The target is a DUF1858 domain-containing protein from a Nitrospirota bacterium: MLKKMKKEDINPDTKISALLQEHPELMDFFLSLGLCGCEYGHDPSLGWPLWRAAKEKNLQVKELIEEIKKRLP

The starting antibody Fv, numbered sequentially along each chain, was: VH: QVQLQESGPELVKPGASVKISCKASGYTSTDYAFSWVKQSNGKSLEWIGIIYNKDLDTNYNQKFKGKATLTVDQASSTAYMQLNSLTSEDSAVYYCVRAEVKGKPSEYWGQGTTLTVSS VL: DIVLTQSPSSIYASLGERVTLTCKASQDIRKRLNWFQQKPGKSPKTLIYRTSNLADGVPSRFSGGGSGQDYSLTISSLEFEDIGIYYCLQYSLYPFTFGGGTRLEIK

A model of the two together, with the target as the first chain:
């Protein structure tokens, strides 16, 4: 049985692309952080784990994860 | 002026491996990526994956994991794609596509490499 | 995987005619859609990026639009050099996927 990613499974190693696969509504949030905003699909951030996204944007990964969780049911 | 030159056509036997090259010239940036695309039967296009020149990070279409391996020689600005365990289903034209990661969008396609796998 | 369905599969049109090609995605791709032209015997060439932006050197008779799941490419006045196959590509989610193509010919 295929299991859907639950919000409690989200951790620093979770990839942005995996989150967007399950929860495409998060795209606007990532765009607001300057992630996944490539005009033509070559921005590498779609493939980044959350810890790298946080590091590249000078954010705390725990805070990033909490903001993501707030936007999920 | 950007140019991409792919290696020449390949005729190989089933079970073999092949390494296709894609040499880039005329570039002024180091922050770019190479994507690879398979064209079957002169029409059907499939994205294989992408490799970033700056950090050598890769993202593969799951369908091609284990089949394709992407590398870059940063010194020569040459991308490589190795295809393993070839079957007749791997016969196709393979394109490399180079694009800037930042700045003005620009995208250049190689001329294509024809791979024929036959006994 | 996100499926892109292009229609029609073939167009036969006269010089000067307005031509519209459609690309429908199996889910919302938030305008992450590019269009490519492949002329006979040539490599594909990028025409439109992110739904509506013309790539450098592309004639102004080409335009793109759409949102959500529904996207289109329009040629305002068909010219002989426009013969070829047109593909859409989504880059919203991995794996990136292409449509099946629309063949454009002059009758």
């Amino acid at each position: 049985m295929l299991k859907k990613m639950k919000k409690e499974d989200i951790n620093p190693d979770t990839k942005i692309s995996a989150l967007l696969q399950e929860h495409p509504e998060l795209m606007d949030f990532f765009l607001s952080l300057g992630l996944c905003g490539c005009e033509y699909g070559h921005d590498p951030s779609l493939g980044w784990p959350l810890w790298r996204a946080a590091k590249e944007k000078n954010l705390q990964v725990k805070e990033l994860i909490e903001e993501i969780k707030k936007r999920l049911p | 002026q950007v140019q991409l030159q792919e290696s020449g056509p390949e005729l190989v036997k089933p079970g073999a491996s092949v390494k296709i090259s894609c040499k880039a010239s005329g570039y002024t940036s180091t922050d770019y990526a190479f994507s690879w695309v398979k064209q079957s039967n002169g029409k059907s296009l499939e994205w294989i994956g992408i490799i970033y020149n700056k950090d050598l990070d890769t993202n593969y279409n799951q369908k091609f994991k284990g089949k394709a391996t992407l590398t870059v020689d940063q010194a020569s600005s040459t991308a490589y794609m190795q295809l393993n365990s070839l079957t007749s289903e791997d016969s196709a034209v393979y394109y490399c596509v180079r694009a800037e990661v930042k700045g003005k969008p620009s995208e250049y396609w190689g001329q294509g490499t024809t791979l024929t796998v036959s006994s | 995987d996100i499926v892109l369905t292009q229609s029609p599969s073939s167009i036969y049109a006269s010089l000067g005619e307005r031509v519209t090609l459609t690309c429908k995605a199996s889910q919302d791709i938030r305008k992450r859609l590019n269009w490519f032209q492949q002329k006979p015997g040539k490599s594909p060439k990028t025409l439109i990026y992110r739904t509506s932006n013309l790539a450098d050197g592309v004639p102004s008779r080409f335009s793109g639009g759409g949102s959500g799941q529904d996207y289109s490419l329009t040629i305002s006045s068909l010219e002989f050099e426009d013969i070829g196959i047109y593909y859409c590509l989504q880059y919203s989610l991995y794996p990136f996927t292409f449509g099946g193509g629309t063949r454009l010919e002059i009758k």

All structures and binding effects described here were predicted by computation, and none was measured.

## Heavy Ala99Leu

The first variant swapped Ala99 for leucine in heavy CDR-H3, and predicted binding was unchanged. Alanine already rested against target His42, and leucine did the same without finding another partner, while light Tyr49 lost its contact with target Glu39. The extra bulk seemed tolerated but unrewarded, so the starting design remained the baseline.

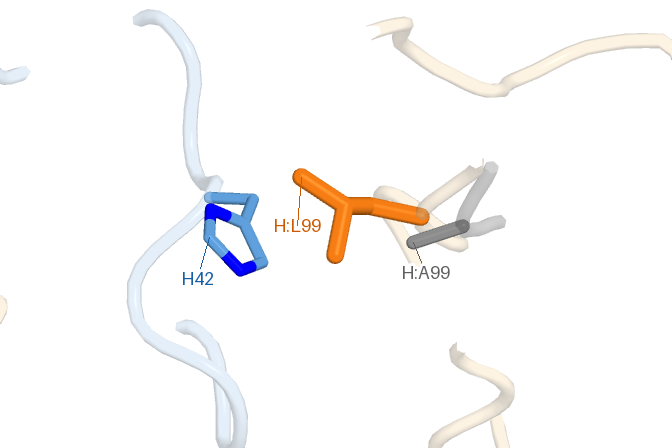
Heavy Ala99Leu beside target His42, with the old side chain in gray, the new one in orange and target residues in blue. Throughout, dashed lines are the polar contacts of just the one model drawn; a bond that most other predictions lack is treated as absent in the text.

## Heavy Asp55Lys

Asp55Lys, in heavy CDR-H2, came out about level with the baseline in the prediction. Aspartate had formed a salt bridge with target Arg52. Lysine put a positive charge near that arginine but paired with target Glu56 instead, and heavy Asp57 gained a hydrogen bond to target Trp48. Gains and losses may have cancelled, and the swap was not kept.

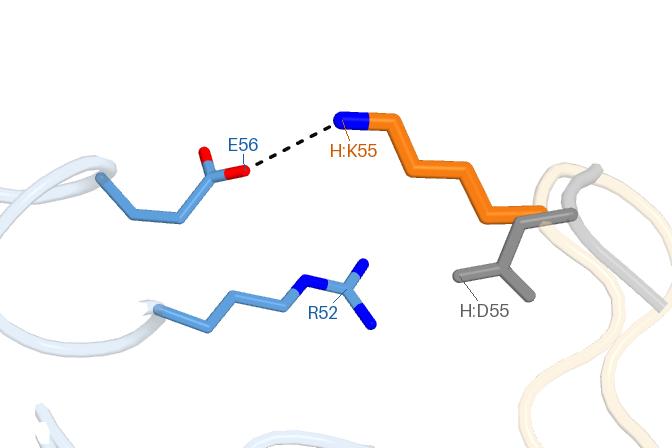
Heavy Asp55Lys with target Arg52 and Glu56.

## Light Arg30Ser and Asn34Ser

Two swaps in light CDR-L1, Arg30Ser and Asn34Ser, together lowered predicted affinity. Arg30 had lain against target Met27 and formed a salt bridge with target Asp28, whereas Asn34 only grazed target Tyr40. The variant could not be placed reliably on the target, leaving its contacts unknown. Serine lacks arginine's reach and charge, a plausible cost, though neither swap was tested alone.

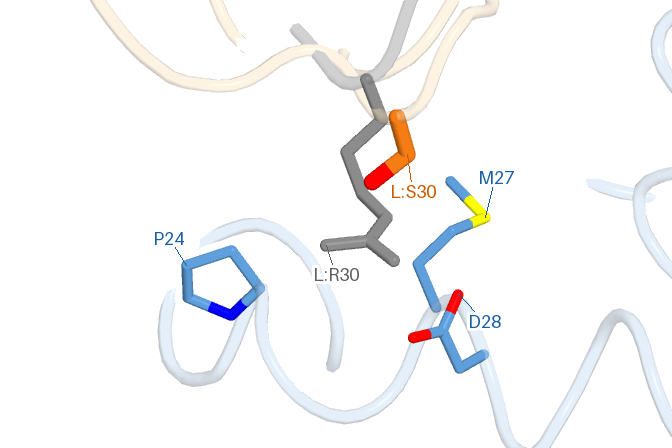
Light Arg30Ser with target Pro24, Met27 and Asp28.

## Light Tyr91Met and Tyr94Phe

With Tyr91Met and Tyr94Phe in light CDR-L3, the design came out behind in the prediction. Tyr91 had hydrogen-bonded to the backbone of target Glu39 and leaned on target Tyr40 and Gly41, while Tyr94 touched target Ser17 and Leu46. Again the bound arrangement was uncertain. Methionine cannot replace a tyrosine hydroxyl, which may have mattered, but the two swaps could not be separated.

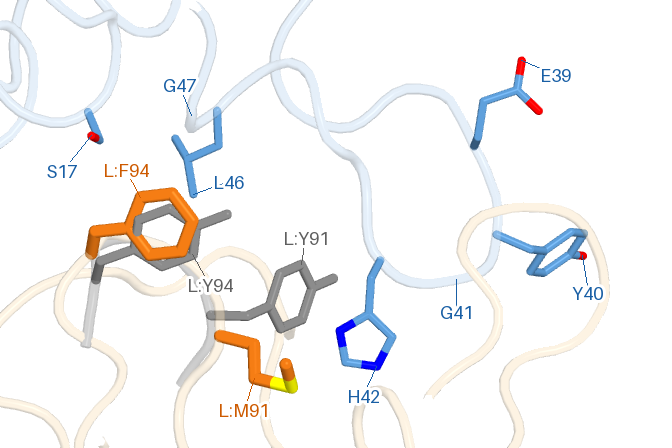
Light Tyr91Met and Tyr94Phe with target Ser17, Glu39, Tyr40, Gly41 and Leu46.

## Light Ser92Met

Predicted binding improved with Ser92Met in light CDR-L3. The short, polar serine had scarcely reached target Met27 and Leu46, but methionine settled against target Pro24 and Met27. Light Arg32 also gained contact with that target methionine, and light Phe96 with target Gly41. A long, flexible, nonpolar side chain probably covered helix surface that serine had left bare. This variant became the baseline.

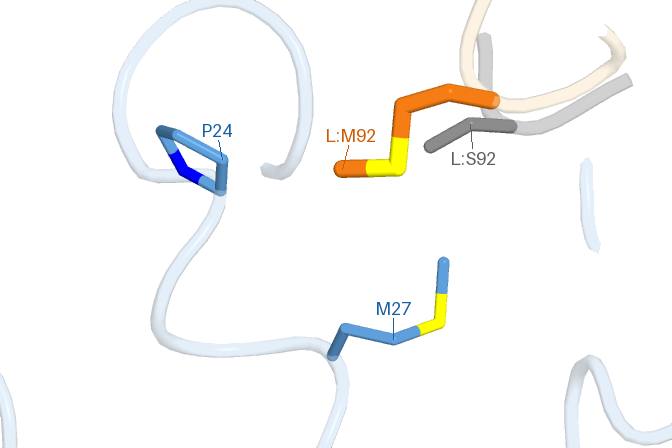
Light Ser92Met with target Pro24 and Met27.

## Heavy Val101Ile

Val101Ile, in heavy CDR-H3, made no real difference to predicted affinity. Valine had touched target Pro44; isoleucine touched target His42 instead, as did heavy Ile50. Adding a carbon appeared to shift the packing without improving it, and valine stayed.

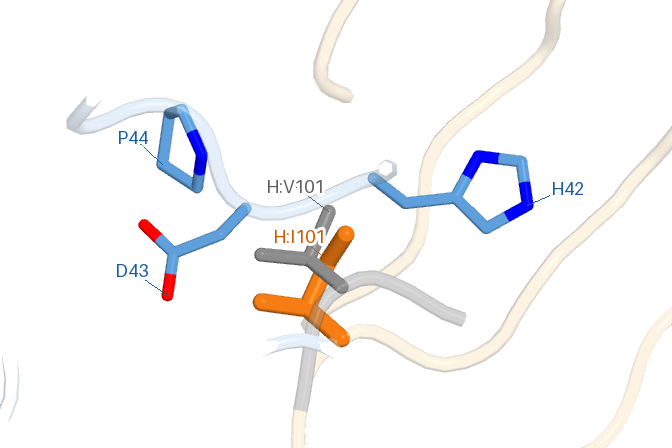
Heavy Val101Ile with target His42, Asp43 and Pro44.

## Heavy Ala33Ser and light Leu93Ile

A variant combining Ala33Ser in heavy CDR-H1 with Leu93Ile in light CDR-L3 came out ahead in the prediction. Alanine had no consistent partner, whereas serine's hydroxyl hydrogen-bonded to target His42. Isoleucine kept leucine's contacts with target Leu20 and Gln21.

Heavy CDR-H3 also engaged target Tyr40 more closely: Ala99 packed against it, and the backbones of Glu100 and Ser106 hydrogen-bonded to it. Light Thr46 lost contact with that tyrosine, and light Met92 with target Met27. The added hydrogen bonds offer a likely explanation, but neither swap could be credited alone. Both entered the baseline.

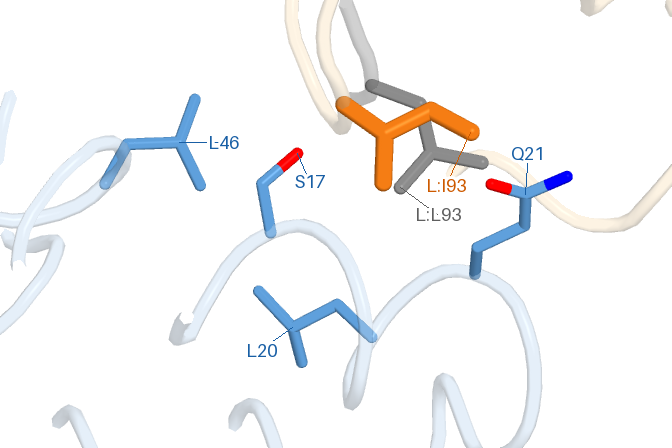
Light Leu93Ile with target Ser17, Leu20, Gln21 and Leu46.

## Light Arg32Glu

Predicted affinity was much lower after Arg32Glu in light CDR-L1. Glutamate still touched target Met27, as arginine had, but heavy Ala99, Ser106 and Glu107 lost their contacts with target Tyr40. The target carries the acidic Asp28 and Glu39 in this region, so a negative charge may have been repelled, unsettling the fit farther away. Arginine was retained.

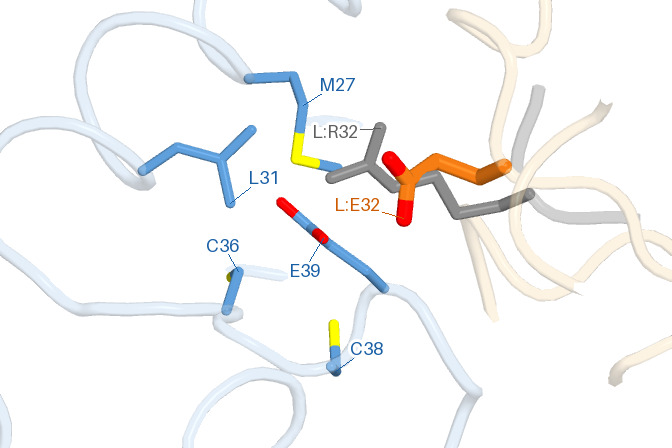
Light Arg32Glu with target Met27, Leu31, Cys36, Cys38 and Glu39.

## Heavy Tyr52Trp and light Tyr94Trp

Tyr52Trp in heavy CDR-H2, together with Tyr94Trp in light CDR-L3, sharply reduced predicted binding. Heavy Tyr52 had hydrogen-bonded to the backbone of target His42 and packed against His42 and Pro44; tryptophan kept only the proline. At light 94, tryptophan kept target Leu46 but lost target Gly47 and the backbone hydrogen bond to target Ser17. The CDR-H3 hydrogen bonds to target Tyr40 disappeared too. One or both of the larger rings may have crowded the interface.

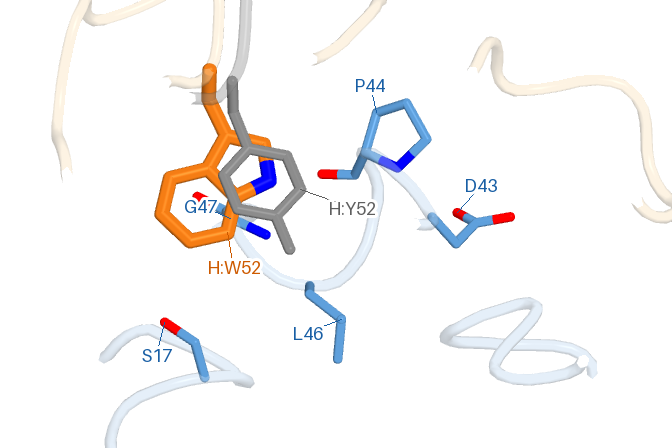
Heavy Tyr52Trp with target Asp43, Pro44 and Leu46, showing the old binder laid onto the new pose.

## Heavy Asn59Lys

The swap Asn59Lys in heavy CDR-H2 fell behind the baseline in the prediction. Asparagine had only brushed target Lys15 and Gly47. Lysine packed against the glycine, and light Met92 regained target Met27, but light Gln27 and Tyr94 lost hydrogen bonds to target Gln21 and Ser17, respectively. Light Ile93 also left target Leu20. A positive charge near target Lys15 may have disturbed this edge of the site.

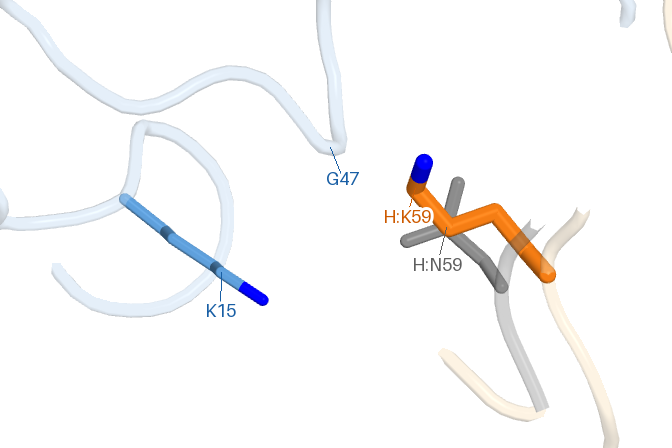
Heavy Asn59Lys with target Lys15 and Gly47.

## Heavy Tyr52Lys and Glu100Tyr

Pairing Tyr52Lys in heavy CDR-H2 with Glu100Tyr in heavy CDR-H3 gave far lower predicted affinity. Tyr52 had held target His42 and Pro44, and the backbone of Glu100 had bonded to target Tyr40. No dependable model of the new complex emerged. Replacing a flat ring with a positive charge near target Arg52 could have been costly, although the other swap may have contributed.

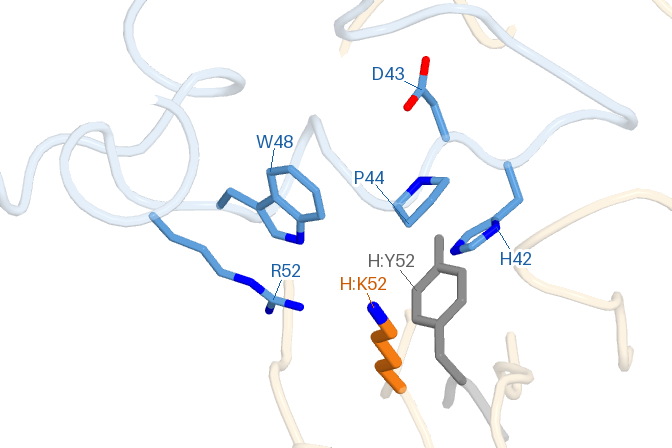
Heavy Tyr52Lys with target His42, Asp43, Pro44, Trp48 and Arg52.

## Heavy Glu100Val and Ser106Val

Predicted binding was reduced by Glu100Val and Ser106Val, both in heavy CDR-H3. Each position kept its hydrogen bond to target Tyr40, which was possible because those bonds came from the binder's backbone. Elsewhere, light Tyr94 gained packing against target Ser17, and light Gln27 lost its bond to target Gln21. These small shifts did not clearly explain the decline, and the baseline stood.

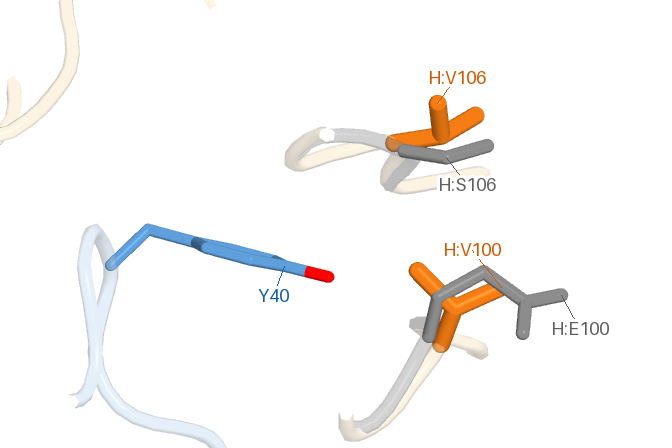
Heavy Glu100Val and Ser106Val with target Tyr40.

## Light Tyr94Leu

Tyr94Leu, in light CDR-L3, raised predicted affinity. Leucine preserved the backbone hydrogen bond to target Ser17 and the contact with target Leu46, and it packed against Ser17 in place of target Gly47. Nearby, light Met92 gained contacts with target Leu20 and Met27. A smaller nonpolar side chain probably let the loop sit more snugly against the target's helices. The swap was carried into the baseline.

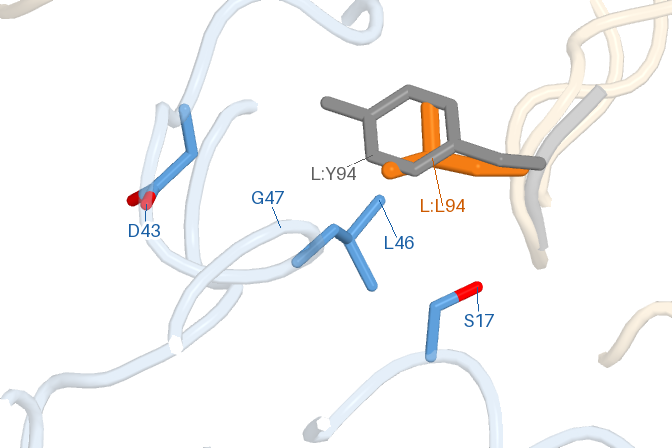
Light Tyr94Leu with target Ser17, Asp43, Leu46 and Gly47.

## Light Arg32Tyr

With Arg32Tyr in light CDR-L1, the design came out far behind in the prediction. Tyrosine maintained the contact with target Met27, and heavy Pro105 reached target Glu39. However, light Tyr49, Arg50 and Met92 lost their packing against target Tyr40, Glu39 and Leu20, respectively. Since a neutral residue also fared poorly, repulsion of glutamate could not be the whole story at this position. Arginine's positive charge or its slender shape probably helped.

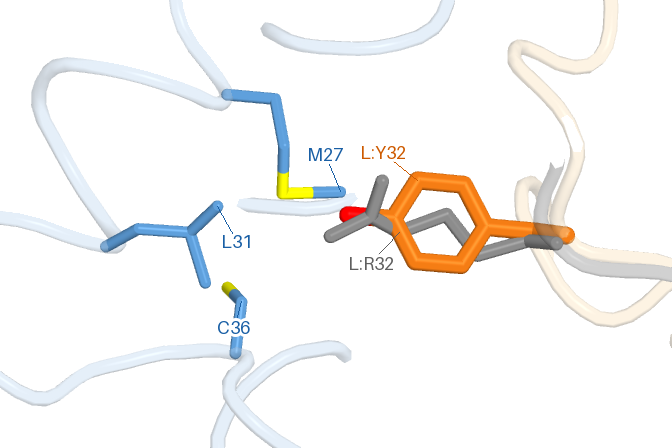
Light Arg32Tyr with target Met27, Leu31 and Cys36.

## Light Asn34Pro and Leu94Phe

Asn34Pro in light CDR-L1 and Leu94Phe in light CDR-L3 together greatly reduced predicted binding. In the baseline, Asn34 packed against target Tyr40 and hydrogen-bonded to its backbone; proline, which has no hydrogen-bond donor, kept only the packing. Phenylalanine touched target Leu46 and Gly47 but lost leucine's hold on target Ser17. The CDR-H3 hydrogen bonds to Tyr40 were also gone. Either swap could have been responsible, and neither was kept.

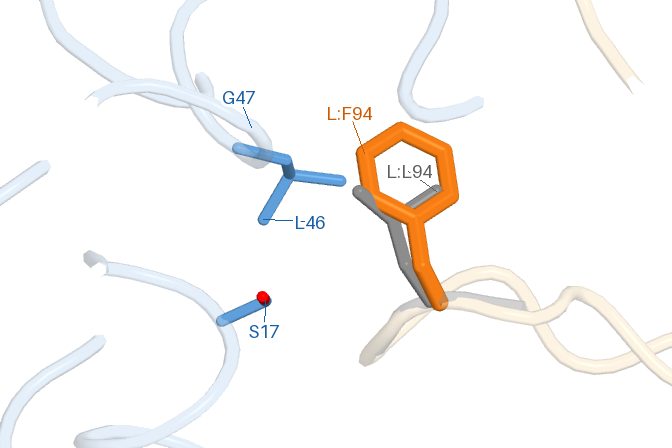
Light Leu94Phe with target Ser17, Leu46 and Gly47.

## Heavy Val101Tyr and light Tyr91Asn

Predicted affinity dropped steeply with Val101Tyr in heavy CDR-H3 and Tyr91Asn in light CDR-L3. The new heavy tyrosine packed against target Cys38, His42 and Pro44, which valine had only skimmed. Light Asn91 kept target Gly41, lost the ring's packing on target Glu39 and Tyr40, and moved its hydrogen bond from the backbone of Glu39 to that of Tyr40. Heavy Ala99, Glu100 and Ser106 all let go of Tyr40. The added packing apparently could not offset the losses around that residue.

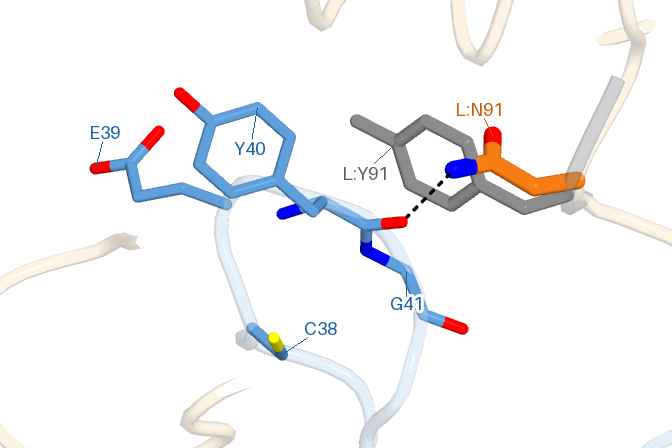
Light Tyr91Asn with target Cys38, Glu39, Tyr40 and Gly41.

## Light Arg32Phe

Arg32Phe, in light CDR-L1, left predicted affinity far below the baseline. Phenylalanine, like arginine, touched target Met27, but light Arg50 and Met92 lost their packing against target Glu39 and Leu20, as they had with tyrosine. Leaving off the hydroxyl did not help. Every replacement here preserved the local contact, suggesting that arginine's value lay in its charge or in how it let neighboring residues settle.

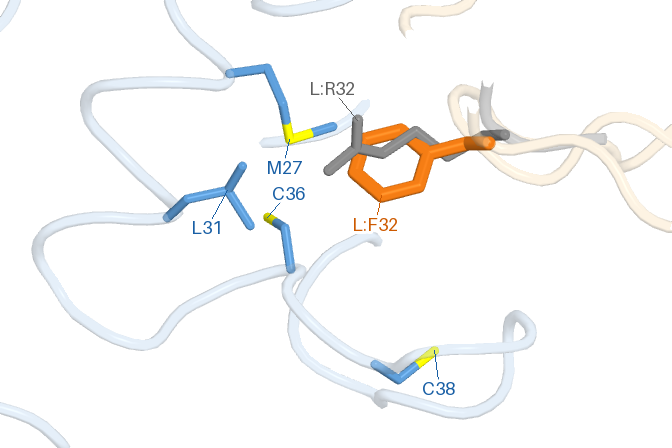
Light Arg32Phe with target Met27, Leu31, Cys36 and Cys38.

## What the predictions favor

The best design carried heavy Ala33Ser with light Ser92Met, Leu93Ile and Tyr94Leu. It came out far ahead of the start in the prediction, with a confidently modelled interface.

Its sequence was: VH: QVQLQESGPELVKPGASVKISCKASGYTSTDYSFSWVKQSNGKSLEWIGIIYNKDLDTNYNQKFKGKATLTVDQASSTAYMQLNSLTSEDSAVYYCVRAEVKGKPSEYWGQGTTLTVSS VL: DIVLTQSPSSIYASLGERVTLTCKASQDIRKRLNWFQQKPGKSPKTLIYRTSNLADGVPSRFSGGGSGQDYSLTISSLEFEDIGIYYCLQYMILPFTFGGGTRLEIK

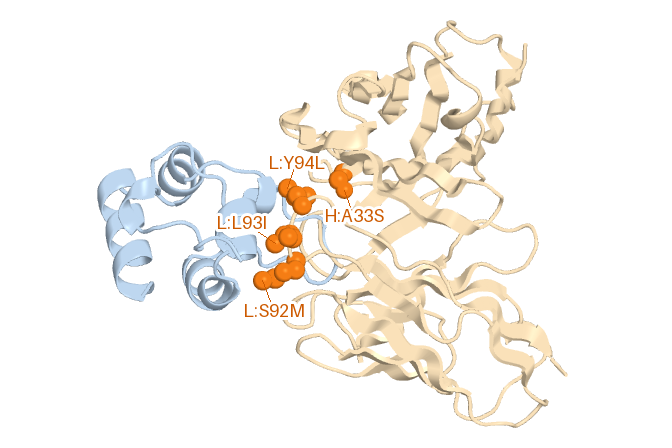
The final complex, with the target in pale blue, the binder in pale orange and side chains that differ from the start as orange spheres.

The predictions favor a binder that surrounds the target loop from Glu39 to His42. Target Tyr40 was held by the backbones of heavy Glu100 and Ser106 and by light Asn34, Tyr49 and Tyr91. Target His42 suited hydrogen-bonding partners: a small serine at heavy 33, tyrosine at heavy 52 and glutamate at heavy 107.

On the helical surface formed by target Ser17, Leu20, Pro24, Met27 and Leu46, they favor nonpolar, nonaromatic side chains at light 92 to 94. Methionine at 92 and leucine at 94 each improved predicted binding on their own.

Around these patches, light Arg30 paired with target Asp28, light Arg50 with target Glu39, and heavy Asp55 and Asp57 with target Arg52, although heavy 55 tolerated lysine. Light 32 favored arginine over every alternative tried.

The predictions argue against acidic or aromatic residues at light 32 and lysine at heavy 59. Less certainly, because the swaps came in pairs, they discourage replacing heavy Tyr52, light Arg30, light Asn34 or light Tyr91. Slightly larger side chains at heavy 99 and 101 brought no predicted gain, and new contacts were no help when the hold on target Tyr40 was lost.